# A helical minibinder against a bacterial Schlafen AlbA-2 domain

The starting design is an 86-residue helical minibinder that rests its second and third helices against a bacterial Schlafen AlbA-2 domain-containing protein.

Target: MLSGENKIDEECFINIVQTAVAINNIGRESNGYILVGVSDTKATADRVKTLYGVTPIECNGYYINGIDHEAVIQSKNIDNYFLFIKQKIESFNFNEALKQQILKDISLCSYEGLHVLKIEIKSVGEVCHFENRYYIRQGTATHLITDGEAISSLHRLYYS

Starting design: DRKAFKADAKLFLKEFKALVDEYPDDDEDGEELRLIYKNFAAFFASFNDFALDPDYSPKDFENYKQRLANFKESIAKQKERLRRSQ

Predicted structure:
């Protein structure tokens, strides 16, 4: 989640919230996960290795670098970093029901001595938005919906 | 063994600092080097706490050894990049 300059990357947190909203909006029974500390490209994993010295663990086409190196920089330890991440997510303006579900089901997972942040998204029974904007998950990408008819269609499908 | 590793890492930290100091804060050629140095300094500080833990995990120590090797490789690549840009 830290940028290459070790600054808090607000855009990373915004993307997490947008993706959580999008997963919620798939349907009333939708589930999903956001994994922080896992790269889907070798190039990203290699950049982390160059900057932080972390050797990625390759697993099923993913590269696990964990977040321990970020925790040391930002918060001194993993537990404080976890608290910081929760506080940051809490600070964003999106549906309170979804926010509380995320904060309830966010956890640290250990894998080969590395910590990965797992955010489980369970639809909360209402269509959600982030700062009055709607998002939908299409494949591996989150899309902003700007068209009023598309927003109406989303509501109709979700509540059907 | 953790004492020997700490001494090696501390020596490397000093050598790395000297290299970083060759590039002023406003010199773009040194930007990447300064970023890696900042991350290495944080790594070294974290090892100090680990070195004092009597119940340490040998696996964690192997991870520290691997990370030091990776940092040394990163710096070697930066030295080559900077040499070529001159």

All structures and effects on binding described here come from computational prediction, not from experiment.

The interface centers on target residues R47 to T55, where a helix runs into a loop. On binder helix 2, E32 forms a salt bridge with target R47, while L35, I36 and N39 gather around L51. On binder helix 3, R67, N70 and S74 hydrogen-bond to the target backbone, and F71 lies against Y52 and G53. Farther out, binder S46 meets V72 and binder K59 pairs with E112. Every swap is in the binder, and each variant is compared with the working design, the best one so far.

## The rim and the central helix-loop segment

S46N+Q66D+S85R leaves predicted binding about level. Binder N46 sits against target V72 as the serine did, and D66 turns a glancing contact with T55 into a hydrogen bond. Position 85, in the binder's tail, has no lasting contact either way. The starting design stays in place.

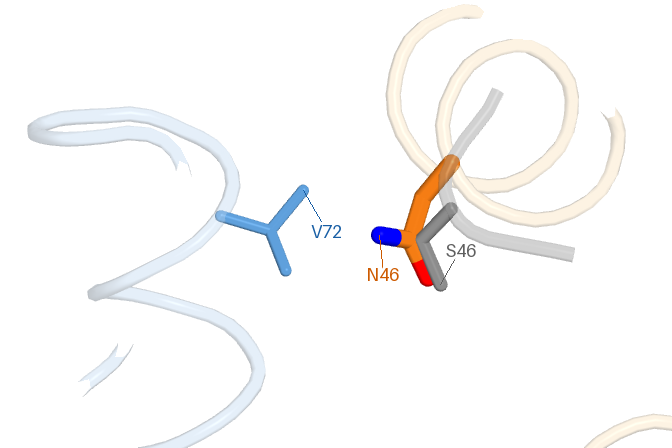
S46N beside target V72, with the old side chain in gray, the new one in orange and the target in blue. In every panel, a dashed line is a polar contact in that particular model; the discussion ignores those that don't recur across predictions.

L35H+R67N+N70P brings a large predicted loss, and the variant cannot be placed reliably on the target. In the starting design, L35 covers target G4, E5 and L51, R67 bonds to the Y52 backbone, and N70 bonds to the G53 backbone and T55. Proline cannot make asparagine's side-chain bonds and may also distort helix 3, though any of the swaps could contribute.

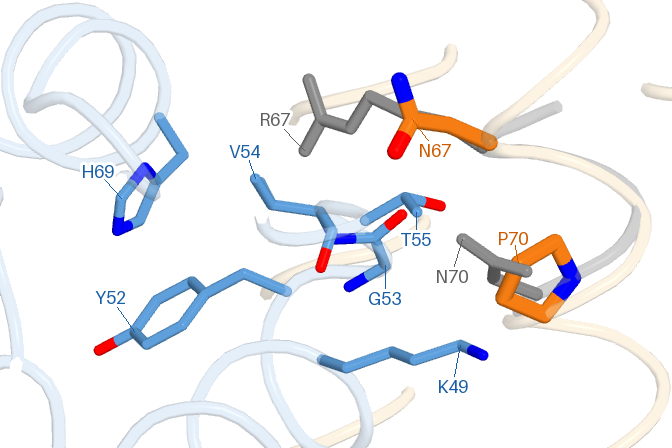
R67N and N70P laid onto the earlier design's pose, with target K49, Y52 to T55 and H69.

With K59H+Q66T, the prediction hardly moves. Histidine gives up the lysine's salt bridge and only grazes target E112, while T66 is as loosely engaged with T55 as the glutamine was. The salt bridge appears dispensable here, perhaps because exposed charge pairs compete with water.

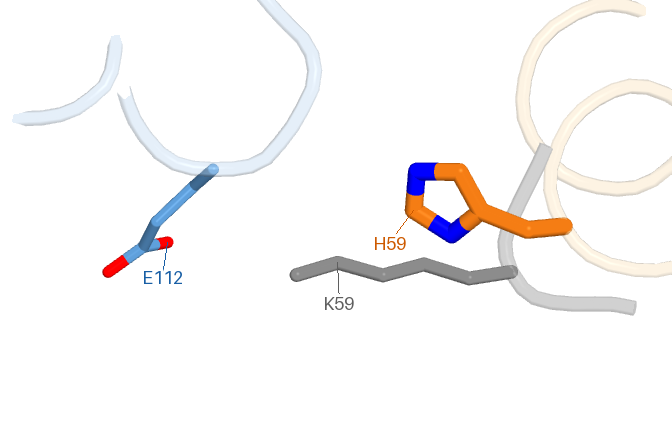
K59H next to target E112.

I36H+K38E+N39V comes out far behind in the prediction, with no dependable binding mode. The original I36 presses on target L51, K38 skims N6, and N39 hydrogen-bonds to N6 and the L51 backbone. Valine cannot supply those bonds, and histidine is a more polar neighbor for L51, so the variant plausibly spoils both kinds of contact.

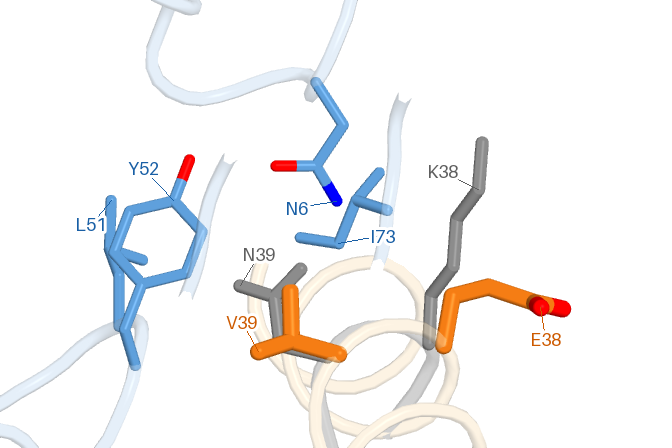
N39V and K38E laid onto the earlier design's pose, near target N6, L51, Y52 and I73.

S46D+K59R+Q66D yields a predicted gain and becomes the working design. D46 keeps the contact with target V72, R59 lies against E112 in place of the lysine's salt bridge, and D66 hydrogen-bonds to T55. Binder R67 also reaches V54, and a close approach of like charges, binder E31 and target E5, disappears. Q66D made the same bond earlier without an overall gain, so that bond alone is an unlikely explanation.

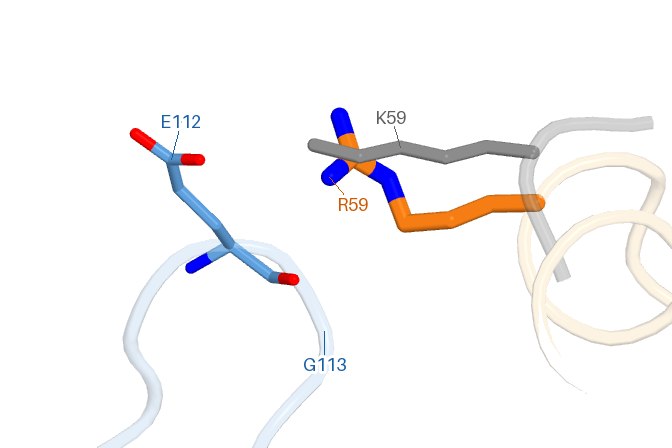
K59R with target E112 and G113.

N48V+F50E+K77R makes no appreciable difference to the prediction and is not kept. Binder positions 48 and 50 have no sustained contact with the target before or after, and R77 merely brushes T50. Binder E31 moves back toward target E5.

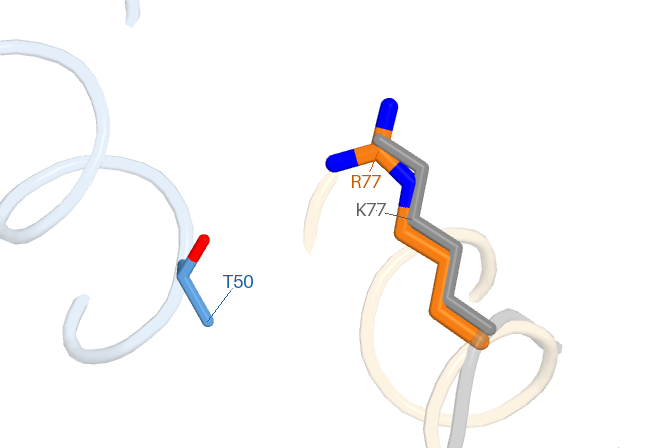
K77R near target T50.

N39G+R67Q+N70T produces a large predicted loss. All the replaced residues hydrogen-bond to the target backbone between L51 and G53. Glycine has no side chain to do so, and glutamine and threonine are shorter than the residues they replace. The variant has no trustworthy placement, so lost reach remains an inference.

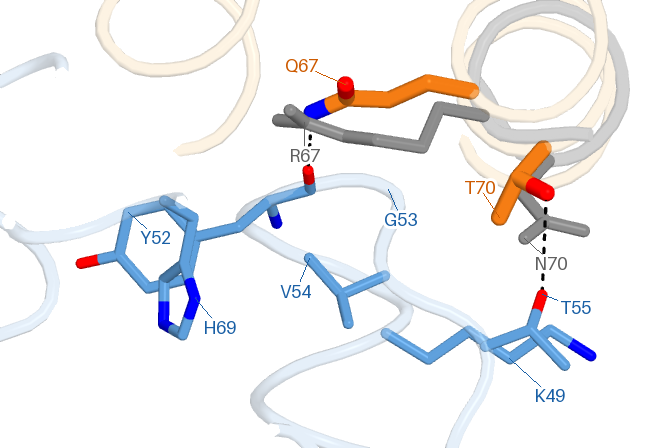
N70T and R67Q laid over target K49, Y52 to T55 and H69.

## The E112 loop and the neighboring face of helix 3

D49E+N63L comes out ahead in the prediction, and both swaps carry forward. Binder N63 only just reaches target G113, whereas leucine settles against it. Glycine leaves its backbone uncovered, which may suit a nonpolar side chain lying across it. Position 49 makes no persistent contact as either acid, so L63 is the more evident explanation, although it is not tested alone.

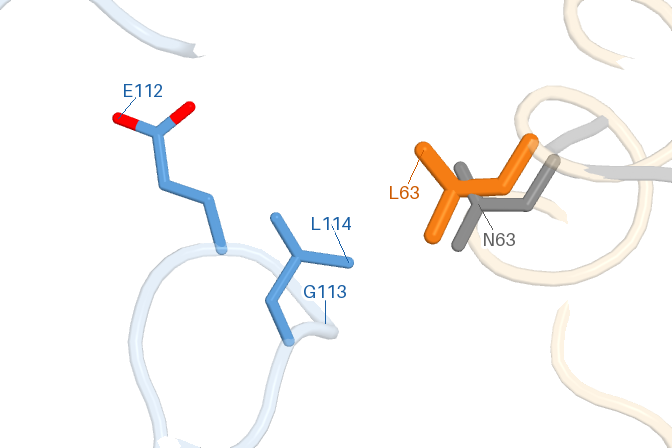
N63L beside target E112, G113 and L114.

D46E+R67T+F71I falls far behind in the prediction. E46 extends to target K76 as well as V72, T67 bonds to H69 instead of the Y52 backbone, and I71 keeps G53 but loses the phenylalanine's contact with Y52. Binder A42 and F43 pick up contacts along the H69 to I73 helix, while N39 stops packing against L51 and L63 leaves G113. The binder seems to shift toward that helix, where the new contacts do not compensate.

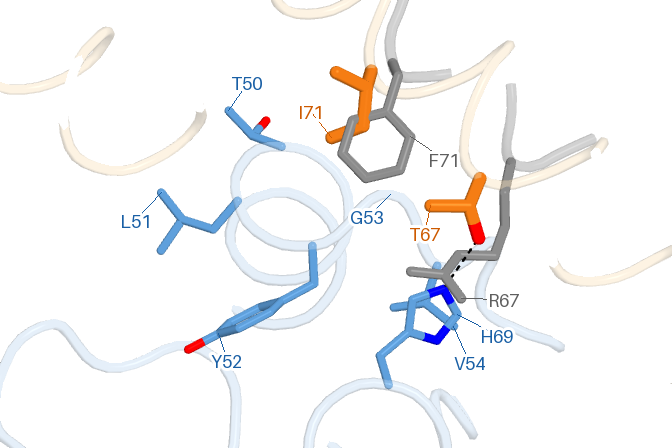
R67T and F71I with target T50 to V54 and H69.

For D46L+R59K+R67K, the result is a predicted loss. L46 makes only slight contact with target V72. K59 restores a salt bridge with E112, which R59 only skims in the current working design. K67 loses the bond to the Y52 backbone and most of the contact with G53 and V54, and binder I36 comes off L51. Positive charge alone seems insufficient at 67, where arginine's broad, flat guanidinium group may matter.

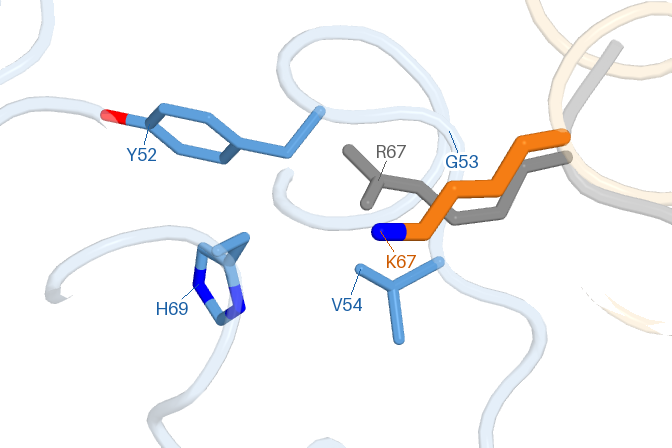
R67K near target Y52, G53, V54 and H69.

## The binder's body and its contacts with E112 and T55

F16A+N48V+F61L gives a predicted gain and is adopted as the working design. None of these positions holds a contact with the target before or after, although binder R59 now hydrogen-bonds to the E112 backbone and also forms a salt bridge with that residue. Smaller side chains at 16 and 61 might let the helices settle differently, and N48V was part of an earlier neutral variant. The direct contacts cannot identify the cause.

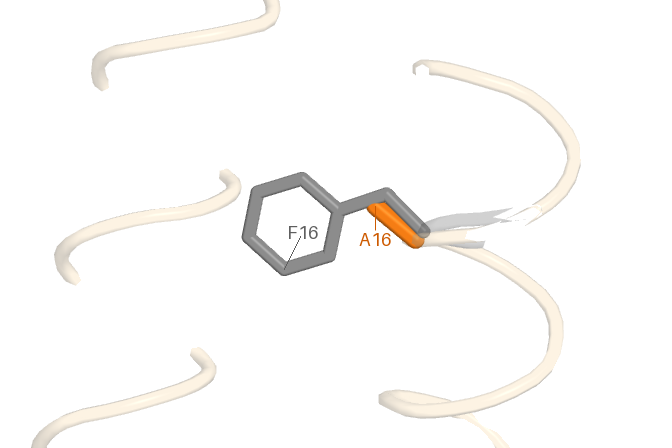
F16A, with no target residue close enough to be drawn.

R59I+D66S+N70V comes out behind in the prediction. Isoleucine forfeits the arginine's polar contacts with target E112, while S66 preserves the bond to T55. V70 still fits against K49 and G53 but cannot bond to the G53 backbone or T55. Since histidine at 59 was tolerated earlier, the missing N70 bonds are a reasonable suspect, though R59I may contribute.

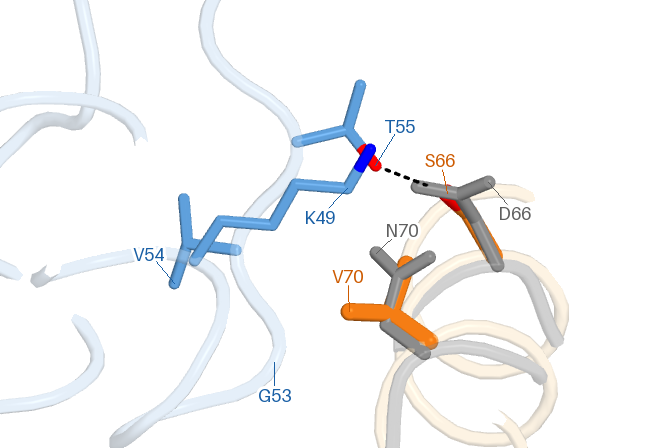
N70V and D66S with target K49, G53, V54 and T55.

## The L51 patch and the Y52 to T55 backbone

A predicted loss follows from E32Q+L35I+R67Y. Neutral Q32 gives up the salt bridge with target R47, and I35 rests on G4 and E5 instead of L51. Y67 still covers G53 and V54 but lacks the bond to the Y52 backbone. Binder N39 gains contact with I73, and R59 loses its salt bridge. Covering the loop apparently does not make up for the missing polar contacts.

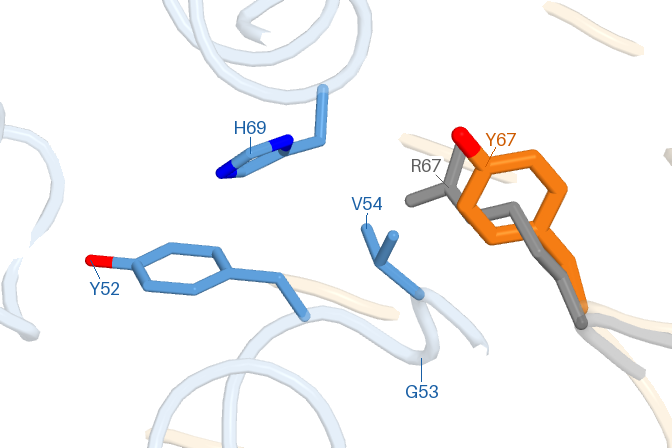
R67Y with target Y52, G53, V54 and H69.

I36F+R67F leads to a large predicted loss and no credible placement. A phenyl ring may crowd target L51 where binder I36 fits, and at 67 it has no donor for the Y52 backbone. Either problem could account for the result.

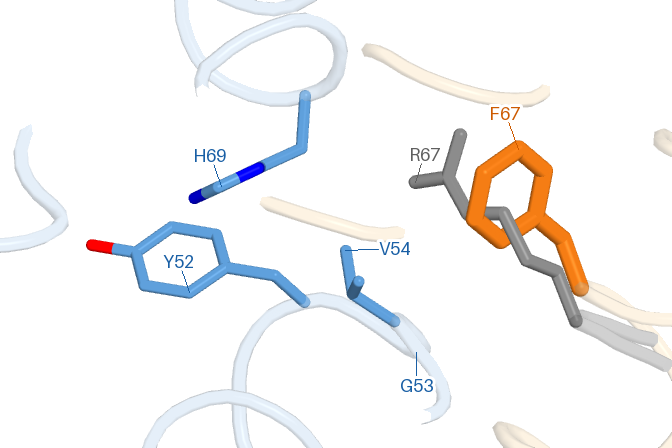
R67F laid onto the earlier design's pose, near target Y52, G53, V54 and H69.

L35V+K38R+D66Q is roughly even with the working design in the prediction and is set aside. The shorter V35 retreats from target L51, and Q66 loses the bond to T55. Meanwhile R38, replacing a lysine that skims N6, bonds to the G4 backbone, and binder E32 closes in on L51. These changes may offset one another, or each may matter little.

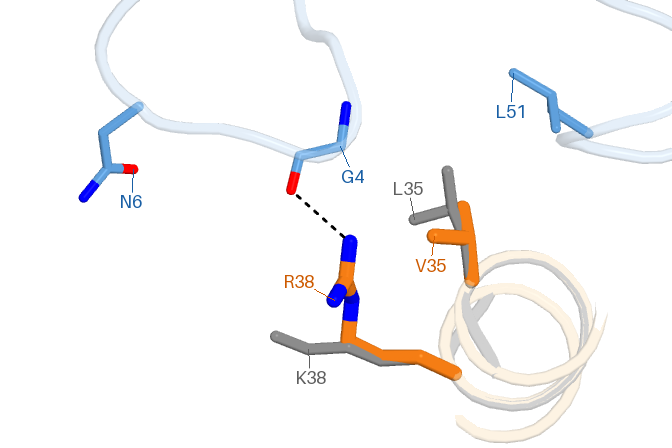
L35V and K38R with target G4, N6 and L51.

With I36V+N39S+R67A, the design drops far behind in the prediction. V36 still meets target L51, and S39 keeps the bond to its backbone and bonds to N6, but neither S39 nor binder L35 packs against L51. A67 retains only a faint contact with G53, losing the Y52 bond and the V54 contact. The smaller side chains probably leave too much of the central site uncovered.

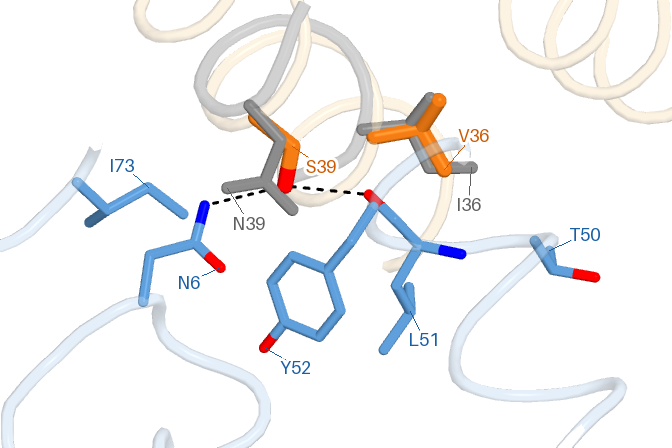
N39S and I36V among target N6, T50, L51, Y52 and I73.

E32S+N70K shows a large predicted loss, with the binder's position left uncertain. Serine removes the charge that pairs with target R47. Lysine replaces the compact amide bonded to G53 and T55, and would put a positive charge beside K49. Both swaps plausibly weaken the fit to this basic stretch.

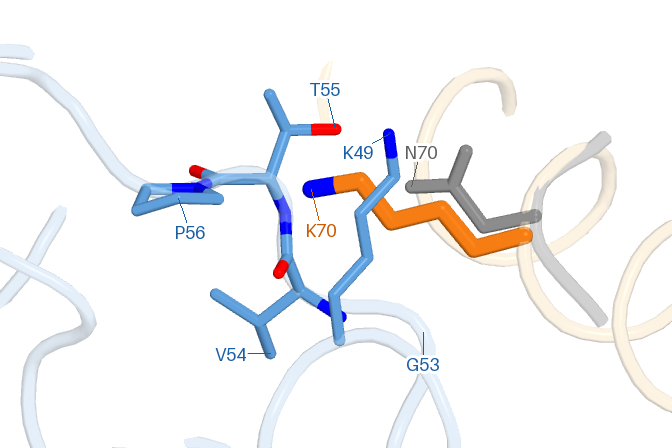
N70K laid onto the earlier design's pose, with target K49 and G53 to P56.

## The complete interface

The best design overall carries F16A+S46D+N48V+D49E+K59R+F61L+N63L+Q66D. It comes out far ahead of the starting design in the prediction, and its interface is modelled with confidence.

Final design: DRKAFKADAKLFLKEAKALVDEYPDDDEDGEELRLIYKNFAAFFADFVEFALDPDYSPRDLELYKDRLANFKESIAKQKERLRRSQ

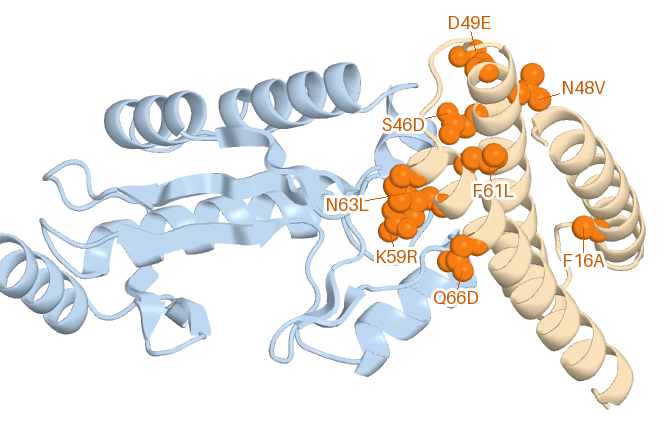
The whole final complex, with the target in pale blue, the binder in pale orange and side chains that differ from the start as orange spheres.

The predictions favor a binder that covers target L51 and hydrogen-bonds to the backbone from T50 to G53. That means asparagine at binder positions 39 and 70 and arginine at 67. Every variant replacing one of these comes out behind, although none changes it alone. Around them, the favored pattern is an acid at 32 facing R47, medium aliphatic side chains at 35 and 36 against L51, an aromatic ring at 71 against Y52 and G53, and the serine at 74, which bonds to T50 and is never varied.

The rim is more permissive. The favored combination has D46 against target V72, R59 at E112, L63 over G113 and D66 bonded to T55, but positions 46, 59 and 66 each accept other residues without a predicted loss. Swaps away from the interface can also accompany a gain. The predictions argue against shortening the central polar side chains or making them hydrophobic, placing rings at 36, putting proline or lysine at 70, and trading the L51 to G53 contacts for ones on the H69 helix.